The binder covers a β-sheet face of the target, a deaminase, where a patch of aromatic and aliphatic side chains lies beside a more polar stretch bearing lysine, tyrosine and glutamates. It is an 85-residue minibinder that meets this surface mainly through its own strands.

Target sequence: METISTNKAPKAIGPYSQAVKVNSFIFTSGQIPLTKDGELIDGNIKEQTEQVFKNLIAVLEAEQLTLNDVVKVTVYLKDMNEFQEMNEVYATYFKEHKPARSTVEVARLPKDVKVEIEMIAFKSE

Starting binder sequence: GVEDLKVEEETQKVKVNGRDFTVVSDRITDKNGEVLMYGLRIFEDGEKKALAAVFKNKDGSLEVFLVSSEISREEAEEIARKLLQ

Structure prediction before any mutation:
């Protein structure tokens, strides 16, 4: 199992990596709406979702992958009532390629954010 | 490529060491129906506790890789055995 890191996404603050590679699969840690410099995007669900996608794209790029390599997305929401607005942003990133997706409402997210997203990607070699 | 992979999600509940976990598994298969990997998202009391990648060997044994975890490796491995064996 290989650990993946990049300075183009928020640093891992804790006993985890930004992503790991196991065989041909890349697992991202859940990304929350922090900038690469660690600043929280204290905005609405749309602004937070945009930052989360920027972070995920940066992590995937460390393995020379794009969103087209993603096979599963899990979206964690603090409030399922914000699903539609989250989905409006999500749809701008997954237009033609549409990986399997689960959306889950959770009791709490780190730093009390509105959204966290994690991805499983597949790297063909 | 990715377009040849199928993802099937299943949610199950399991008890380990007196603790109740909810586990969402993603079974990822290739175009021939061969299982390539199980992704486990492990929850307790509505909170994410672990993310694991699990690979099943031909002899039926499991290889468990913890991507992130707030539970012990032993607990994650026992959860995987109860769900996938």
């Amino acid at each position: 199992m290989e650990t993946i890191s990049t300075n183009k996404a928020p640093k891992a603050i804790g006993p985890y990596s930004q992503a790991v590679k196991v065989n041909s699969f890349i697992f991202t840690s859940g990304q929350i709406p922090l900038t690469k410099d660690g600043e929280l995007i204290d905005g609405n669900i749309k602004e937070q979702t945009e930052q989360v996608f920027k972070n995920l794209i940066a992590v995937l790029e460390a393995e020379q992958l794009t969103l087209n390599d993603v096979v599963k997305v899990t979206v964690y929401l603090k409030d399922m009532n914000e699903f539609q607005e989250m989905n409006e942003v999500y749809a701008t990133y997954f237009k033609e390629h549409k990986p399997a997706r689960s959306t889950v409402e959770v009791a709490r997210l780190p730093k009390d954010v509105k959204v966290e997203i994690e991805m499983i990607a597949f790297k063909s070699e | 490529g990715v377009e040849d992979l199928k993802v099937e999600e299943e949610t199950q509940k399991v008890k380990v060491n007196g603790r109740d976990f909810t586990v969402v598994s993603d079974r990822i298969t290739d175009k021939n129906g061969e299982v390539l990997m199980y992704g486990l998202r492990i929850f307790e009391d509505g909170e994410k506790k672990a993310l694991a990648a699990v690979f099943k060997n031909k002899d039926g044994s499991l290889e468990v890789f913890l991507v992130s975890s707030e539970i012990s490796r032993e607990e994650a491995e026992e959860i995987a055995r109860k769900l996938l064996q």

All structures are computer models, and the effects on binding are predicted from them rather than measured. Each round applies mutations to the incumbent, the best design so far, and they carry forward only if the variant replaces it.

In round 1, A53S+L66F appears strongly detrimental to predicted binding. Binder A53 originally rests against target F27, while binder L66 only grazes target M1. The variant cannot be placed on the target with confidence, so its contacts are unknown. A hydroxyl may be unwelcome beside the F27 ring, but the bulkier residue 66 could also be responsible.

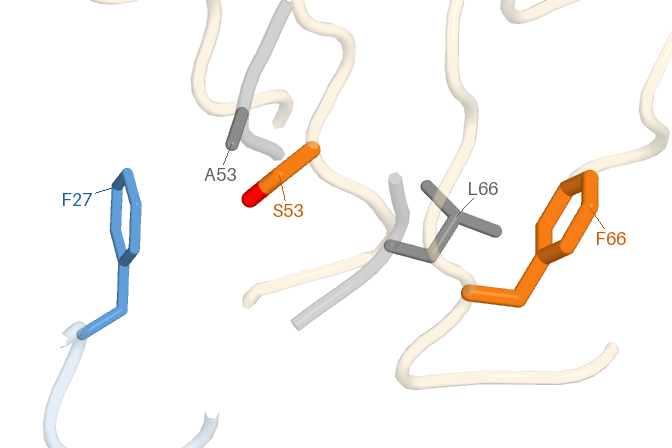
A53S+L66F near target F27, with the variant laid onto the earlier pose, old side chains in gray, new ones in orange and target residues in blue. Each close-up shows one of several predicted models, with close polar atoms joined by dashes; a bond that most other predictions lack is treated as absent in the text.

The D26W+F65I variant of round 2 roughly keeps its predicted affinity. Binder residue 26 trades a salt bridge with target K72 for nonpolar contact with target I120, and the smaller I65 retains target V22 but not M1. Binder R41 also moves away from the like-charged K72 and replaces binder K48 as the partner of target E118. These changes may offset one another, and the starting design stays.

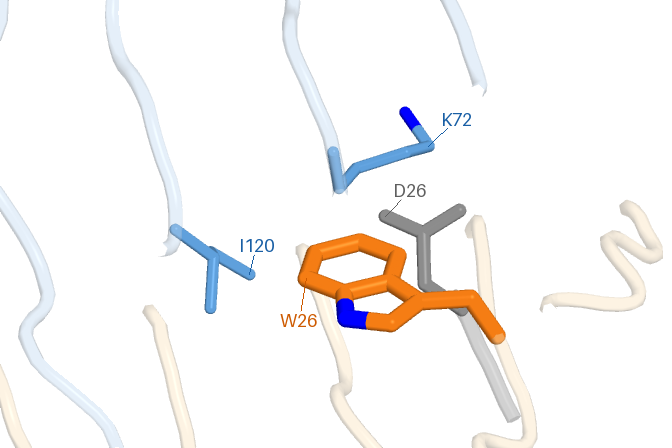
D26W with target K72 and I120.

When K48F+E78A is introduced in round 3, modelled binding holds steady. Binder K48 lies against target Y76 and forms salt bridges with target E116 and E118, whereas F48 finds no lasting partner. Position 78, in the binder's helix, makes no stable target contact in either form. The salt bridges seem dispensable here, perhaps offset as binder V7 and L36 reach target V71 and F122, respectively.

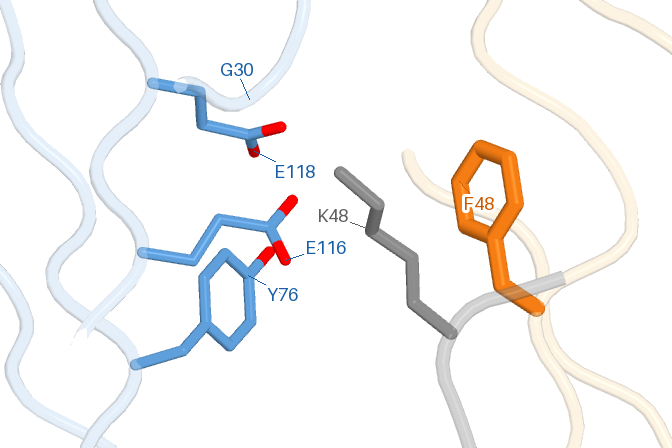
K48F with target Y76, E116 and E118.

With V7M+F65Y applied in round 4, binding is expected to be reduced. Binder M7 keeps target A100 and adds K72, and binder Y65 meets target M1 and V22 as phenylalanine does. The contacts do not explain the decline.

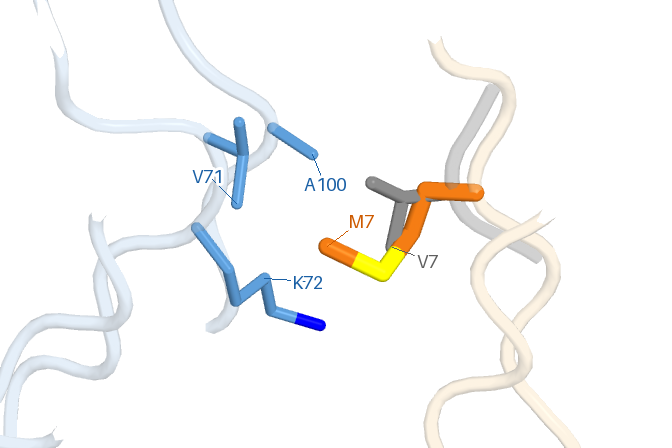
V7M with target V71, K72 and A100.

For R41N+V67I in round 5, the computed verdict is an equivalent binder. Binder N41 gives up contact with target T74, escapes the positive charge of target K72 and hydrogen-bonds to target Y76. Binder I67 preserves valine's contacts with target V20 and F27. Removing the apparent repulsion brings no net benefit in this pairing.

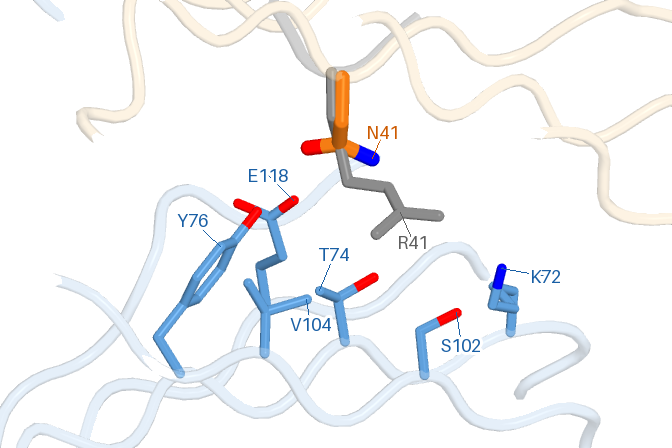
R41N with target K72, T74, Y76 and E118.

In round 6, M37Y+L66I appears detrimental to modelled binding. Binder M37 sits among target F25, F27 and I120; tyrosine leaves I120, reaches target V22 and hydrogen-bonds to target N23. Binder F55 loses its own contacts with V22 and N23, which suggests that the rings compete for space. Binder residue 66 remains peripheral.

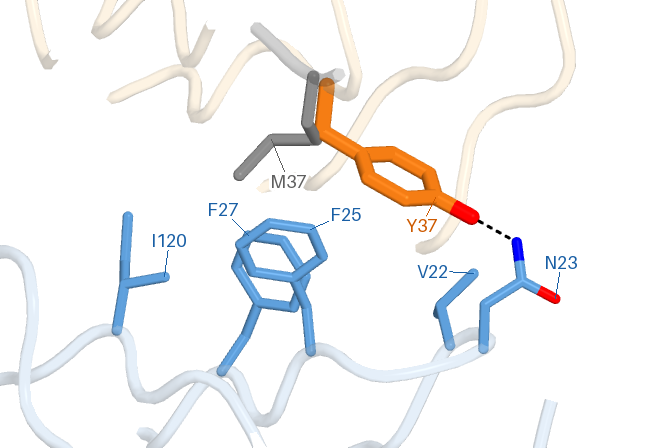
M37Y with target V22, N23, F25, F27 and I120.

The M37A+R41P variant of round 7 gains predicted affinity and becomes the incumbent. Binder A37 touches only target F25, and binder P41, free of the like-charge approach to target K72, just brushes target Y76 and E118. Elsewhere, binder L5, V7 and F55 gain target F25, K72 and F27, respectively, although binder V67 loses F27. Shorter side chains may let their neighbours settle against the target, but neither mutation is tested alone.

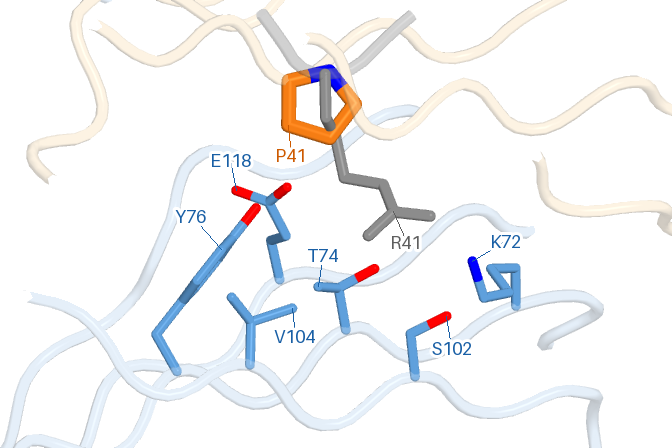
R41P with target K72, T74, Y76 and E118.

When Y38L+F65W enters the new incumbent in round 8, predicted binding declines sharply. Binder residue 38 still only skims target F27, and binder W65 keeps target M1 and V22, so the contacts offer no explanation. Tryptophan may fit poorly, or Y38 may support the binder's own fold.

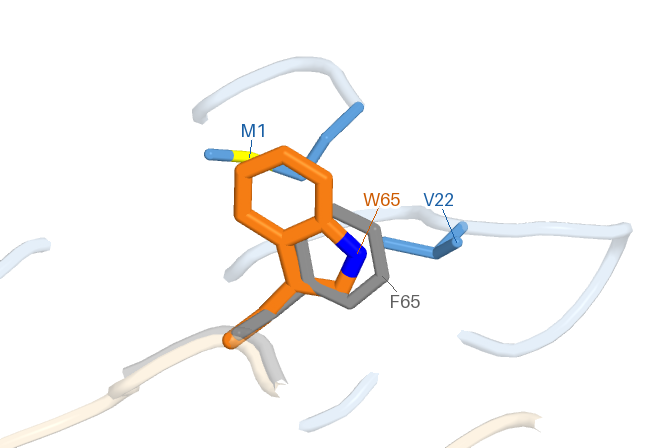
F65W with target M1 and V22.

With G1M+A37K applied in round 9, binding is expected to be greatly reduced. The binder's first residue remains in marginal contact with target S124. Binder K37 extends from target F25 to F27, while binder V67 regains F27 but loses a backbone hydrogen bond to target S17. Placing a charge in this aromatic patch is a plausible cost.

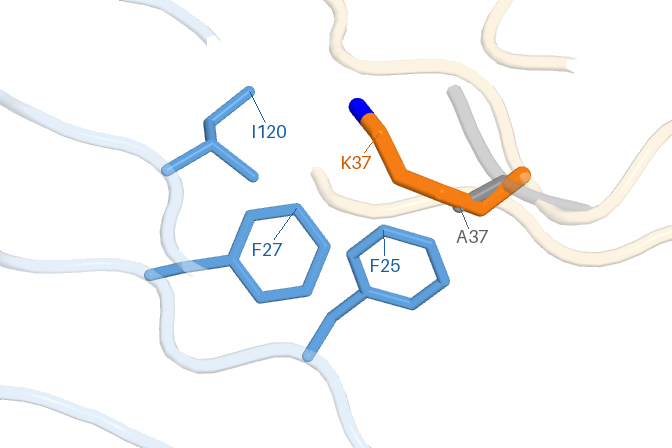
A37K with target F25, F27 and I120.

For V2L+L5R in round 10, the prediction is a severely impaired binder. Binder L2 keeps target D69 and F122 but exchanges V71 for H97. Binder R5 retains F122 and loses target F25. The binder's N-terminal loop may need compact, uncharged side chains to cover this largely nonpolar edge.

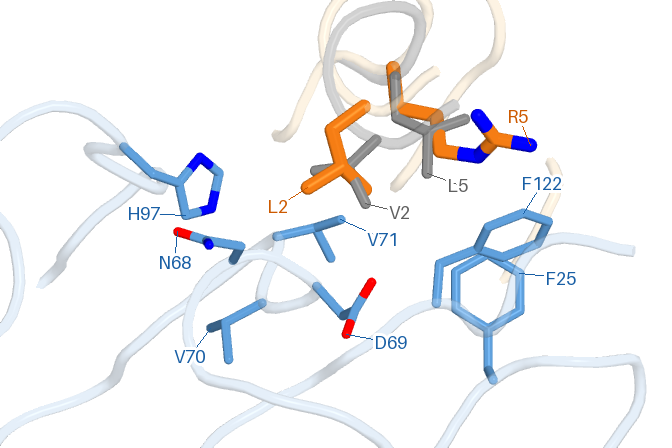
V2L+L5R with target F25, D69, V71, H97 and F122.

In round 11, L36Y+F65I appears unfavorable for computed binding. Binder Y36 adds target F122 to the existing F25 contact, binder I65 retains target M1 and V22, and binder V67 regains target F27. The decline is unexplained by these contacts, and shows that touching more of the target need not help.

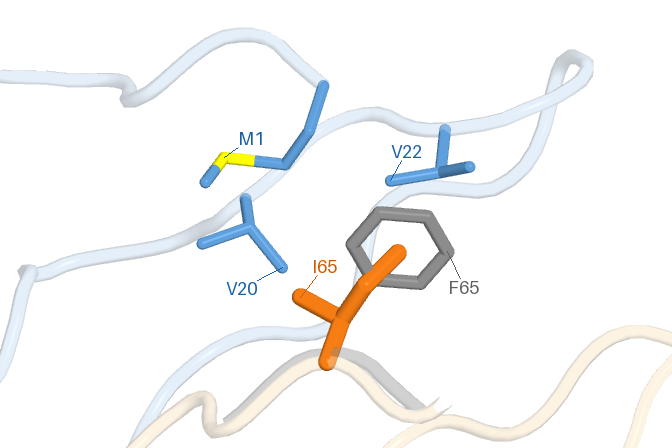
F65I with target M1, V20 and V22.

The Y38D+F55Q variant of round 12 suffers a large loss of predicted affinity. Binder F55 spans target V22, N23, F25 and F27, whereas glutamine offers only a hydrogen bond to N23. Binder residue 38 stays at the fringe of F27. Uncovering the hydrophobic patch probably contributes, though aspartate, a poor strand former, may also weaken the binder's sheet.

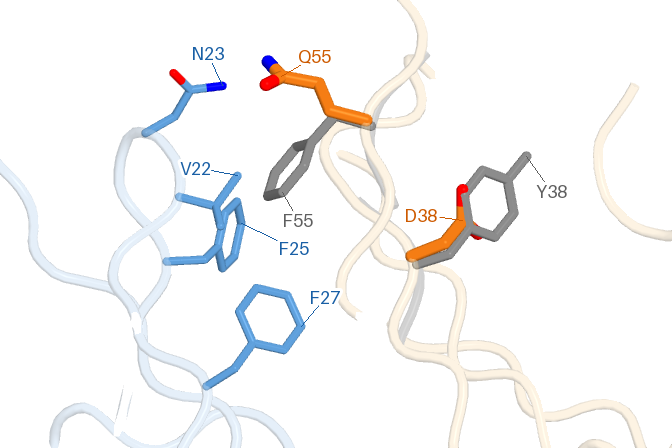
Y38D+F55Q with target V22, N23, F25 and F27.

When V2W+S68M is introduced in round 13, modelled binding declines. Binder W2 keeps target V71, reaches H97 and hydrogen-bonds to the target backbone at N68, but leaves D69 and F122. Binder M68 lies against target Y16, as serine does. The new hydrogen bond may not repay the lost packing against F122.

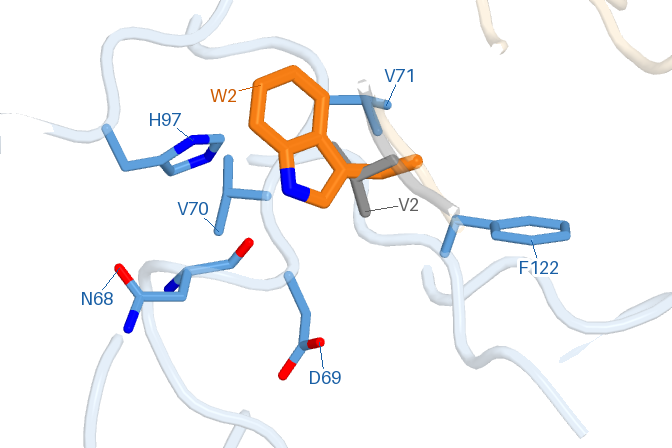
V2W with target N68, D69, V71, H97 and F122.

With G39Q+V67W applied in round 14, binding is expected to be maintained, and the incumbent stays. Binder Q39 lies against target F27 and I120, which glycine scarcely reaches. Binder W67 keeps the backbone bond to target S17 and contact with S29, adding target V20, F27 and a hydrogen bond to S29. Binder S68 loses target Y16, so gains and losses may cancel.

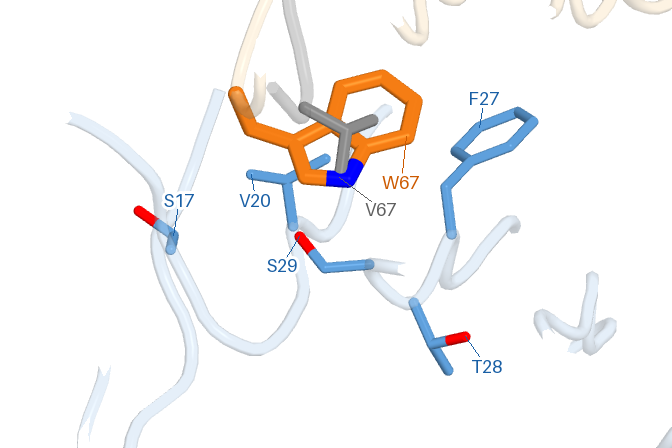
V67W with target S17, V20, F27 and S29.

For G39Q+P41R in round 15, the computed verdict is an improved binder, which becomes the incumbent. Binder Q39 again meets target F27 and I120, and binder V67 recovers F27. The restored R41 regains target T74 despite its proximity to target K72. Glutamine may fill space left by the earlier shortening of binder residue 37, though its share cannot be separated from arginine's.

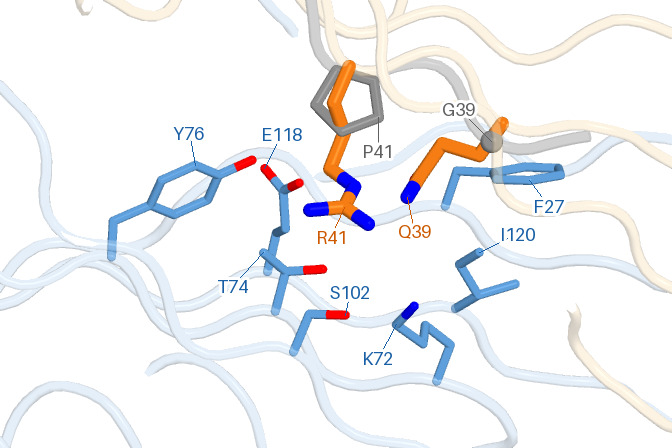
G39Q+P41R with target F27, K72, T74 and I120.

In round 16, K48G+F55Y appears highly detrimental to predicted binding. Binder G48 loses target Y76, E116 and E118, and nearby binder G46 loses its backbone bond to target A107. Binder Y55 hydrogen-bonds to the backbone of target V22 but leaves F25 and F27. A new hydrogen bond from binder Q39 to E118 does not compensate. Since round 3 tolerates losing the K48 salt bridges, glycine's flexibility or the lost aromatic packing is the likelier cause.

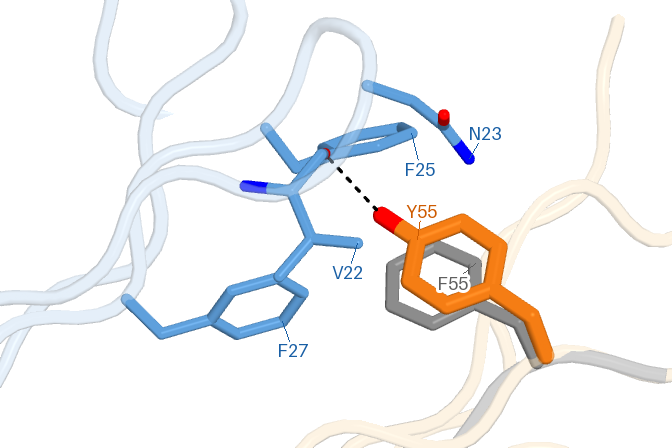
F55Y with target V22, N23, F25 and F27.

The best design overall is that of round 15, which has a confidently modelled interface and is predicted to bind far better than the start. With position 41 back to arginine, its net change is M37A+G39Q.

Final binder sequence: GVEDLKVEEETQKVKVNGRDFTVVSDRITDKNGEVLAYQLRIFEDGEKKALAAVFKNKDGSLEVFLVSSEISREEAEEIARKLLQ

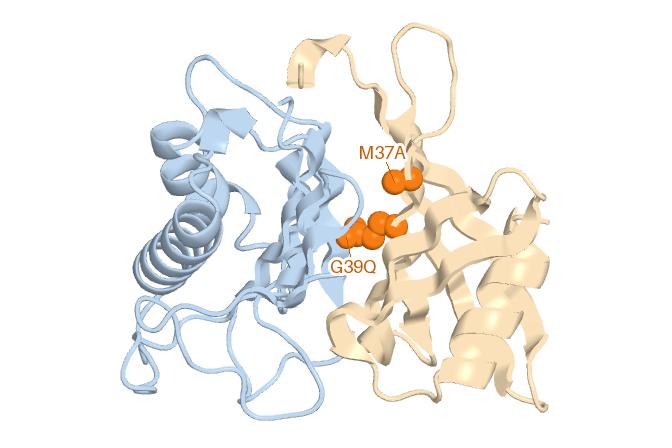
The final complex, with the target in pale blue, the binder in pale orange and the side chains of M37A+G39Q as orange spheres.

The predictions favor a binder that closely covers the target's hydrophobic patch of V22, F25, F27, I120 and F122. On the binder, this means phenylalanine at 55, small side chains at 37 and 53, glutamine reaching in from 39, and aliphatic residues at 2, 5, 28 and 36. Binder F65 covers target M1 and V22, and no variant replacing it does better. On the polar side, binder E9 and D26 pair with target K72, binder E47 with target R108, and binder K48 with target E116 and E118, although the charges at 26 and 48 seem replaceable. Backbone hydrogen bonds join binder G46 and V67 to target A107 and S17.

Because the mutations come in pairs, these preferences remain inferences. The predictions argue against bulk or charge at binder position 37, added polarity at 5, 53 or 55, larger side chains at 2, 36 or 65, glycine at 48 and replacement of Y38. They also disfavor trading coverage of the target's hydrophobic patch for a new hydrogen bond.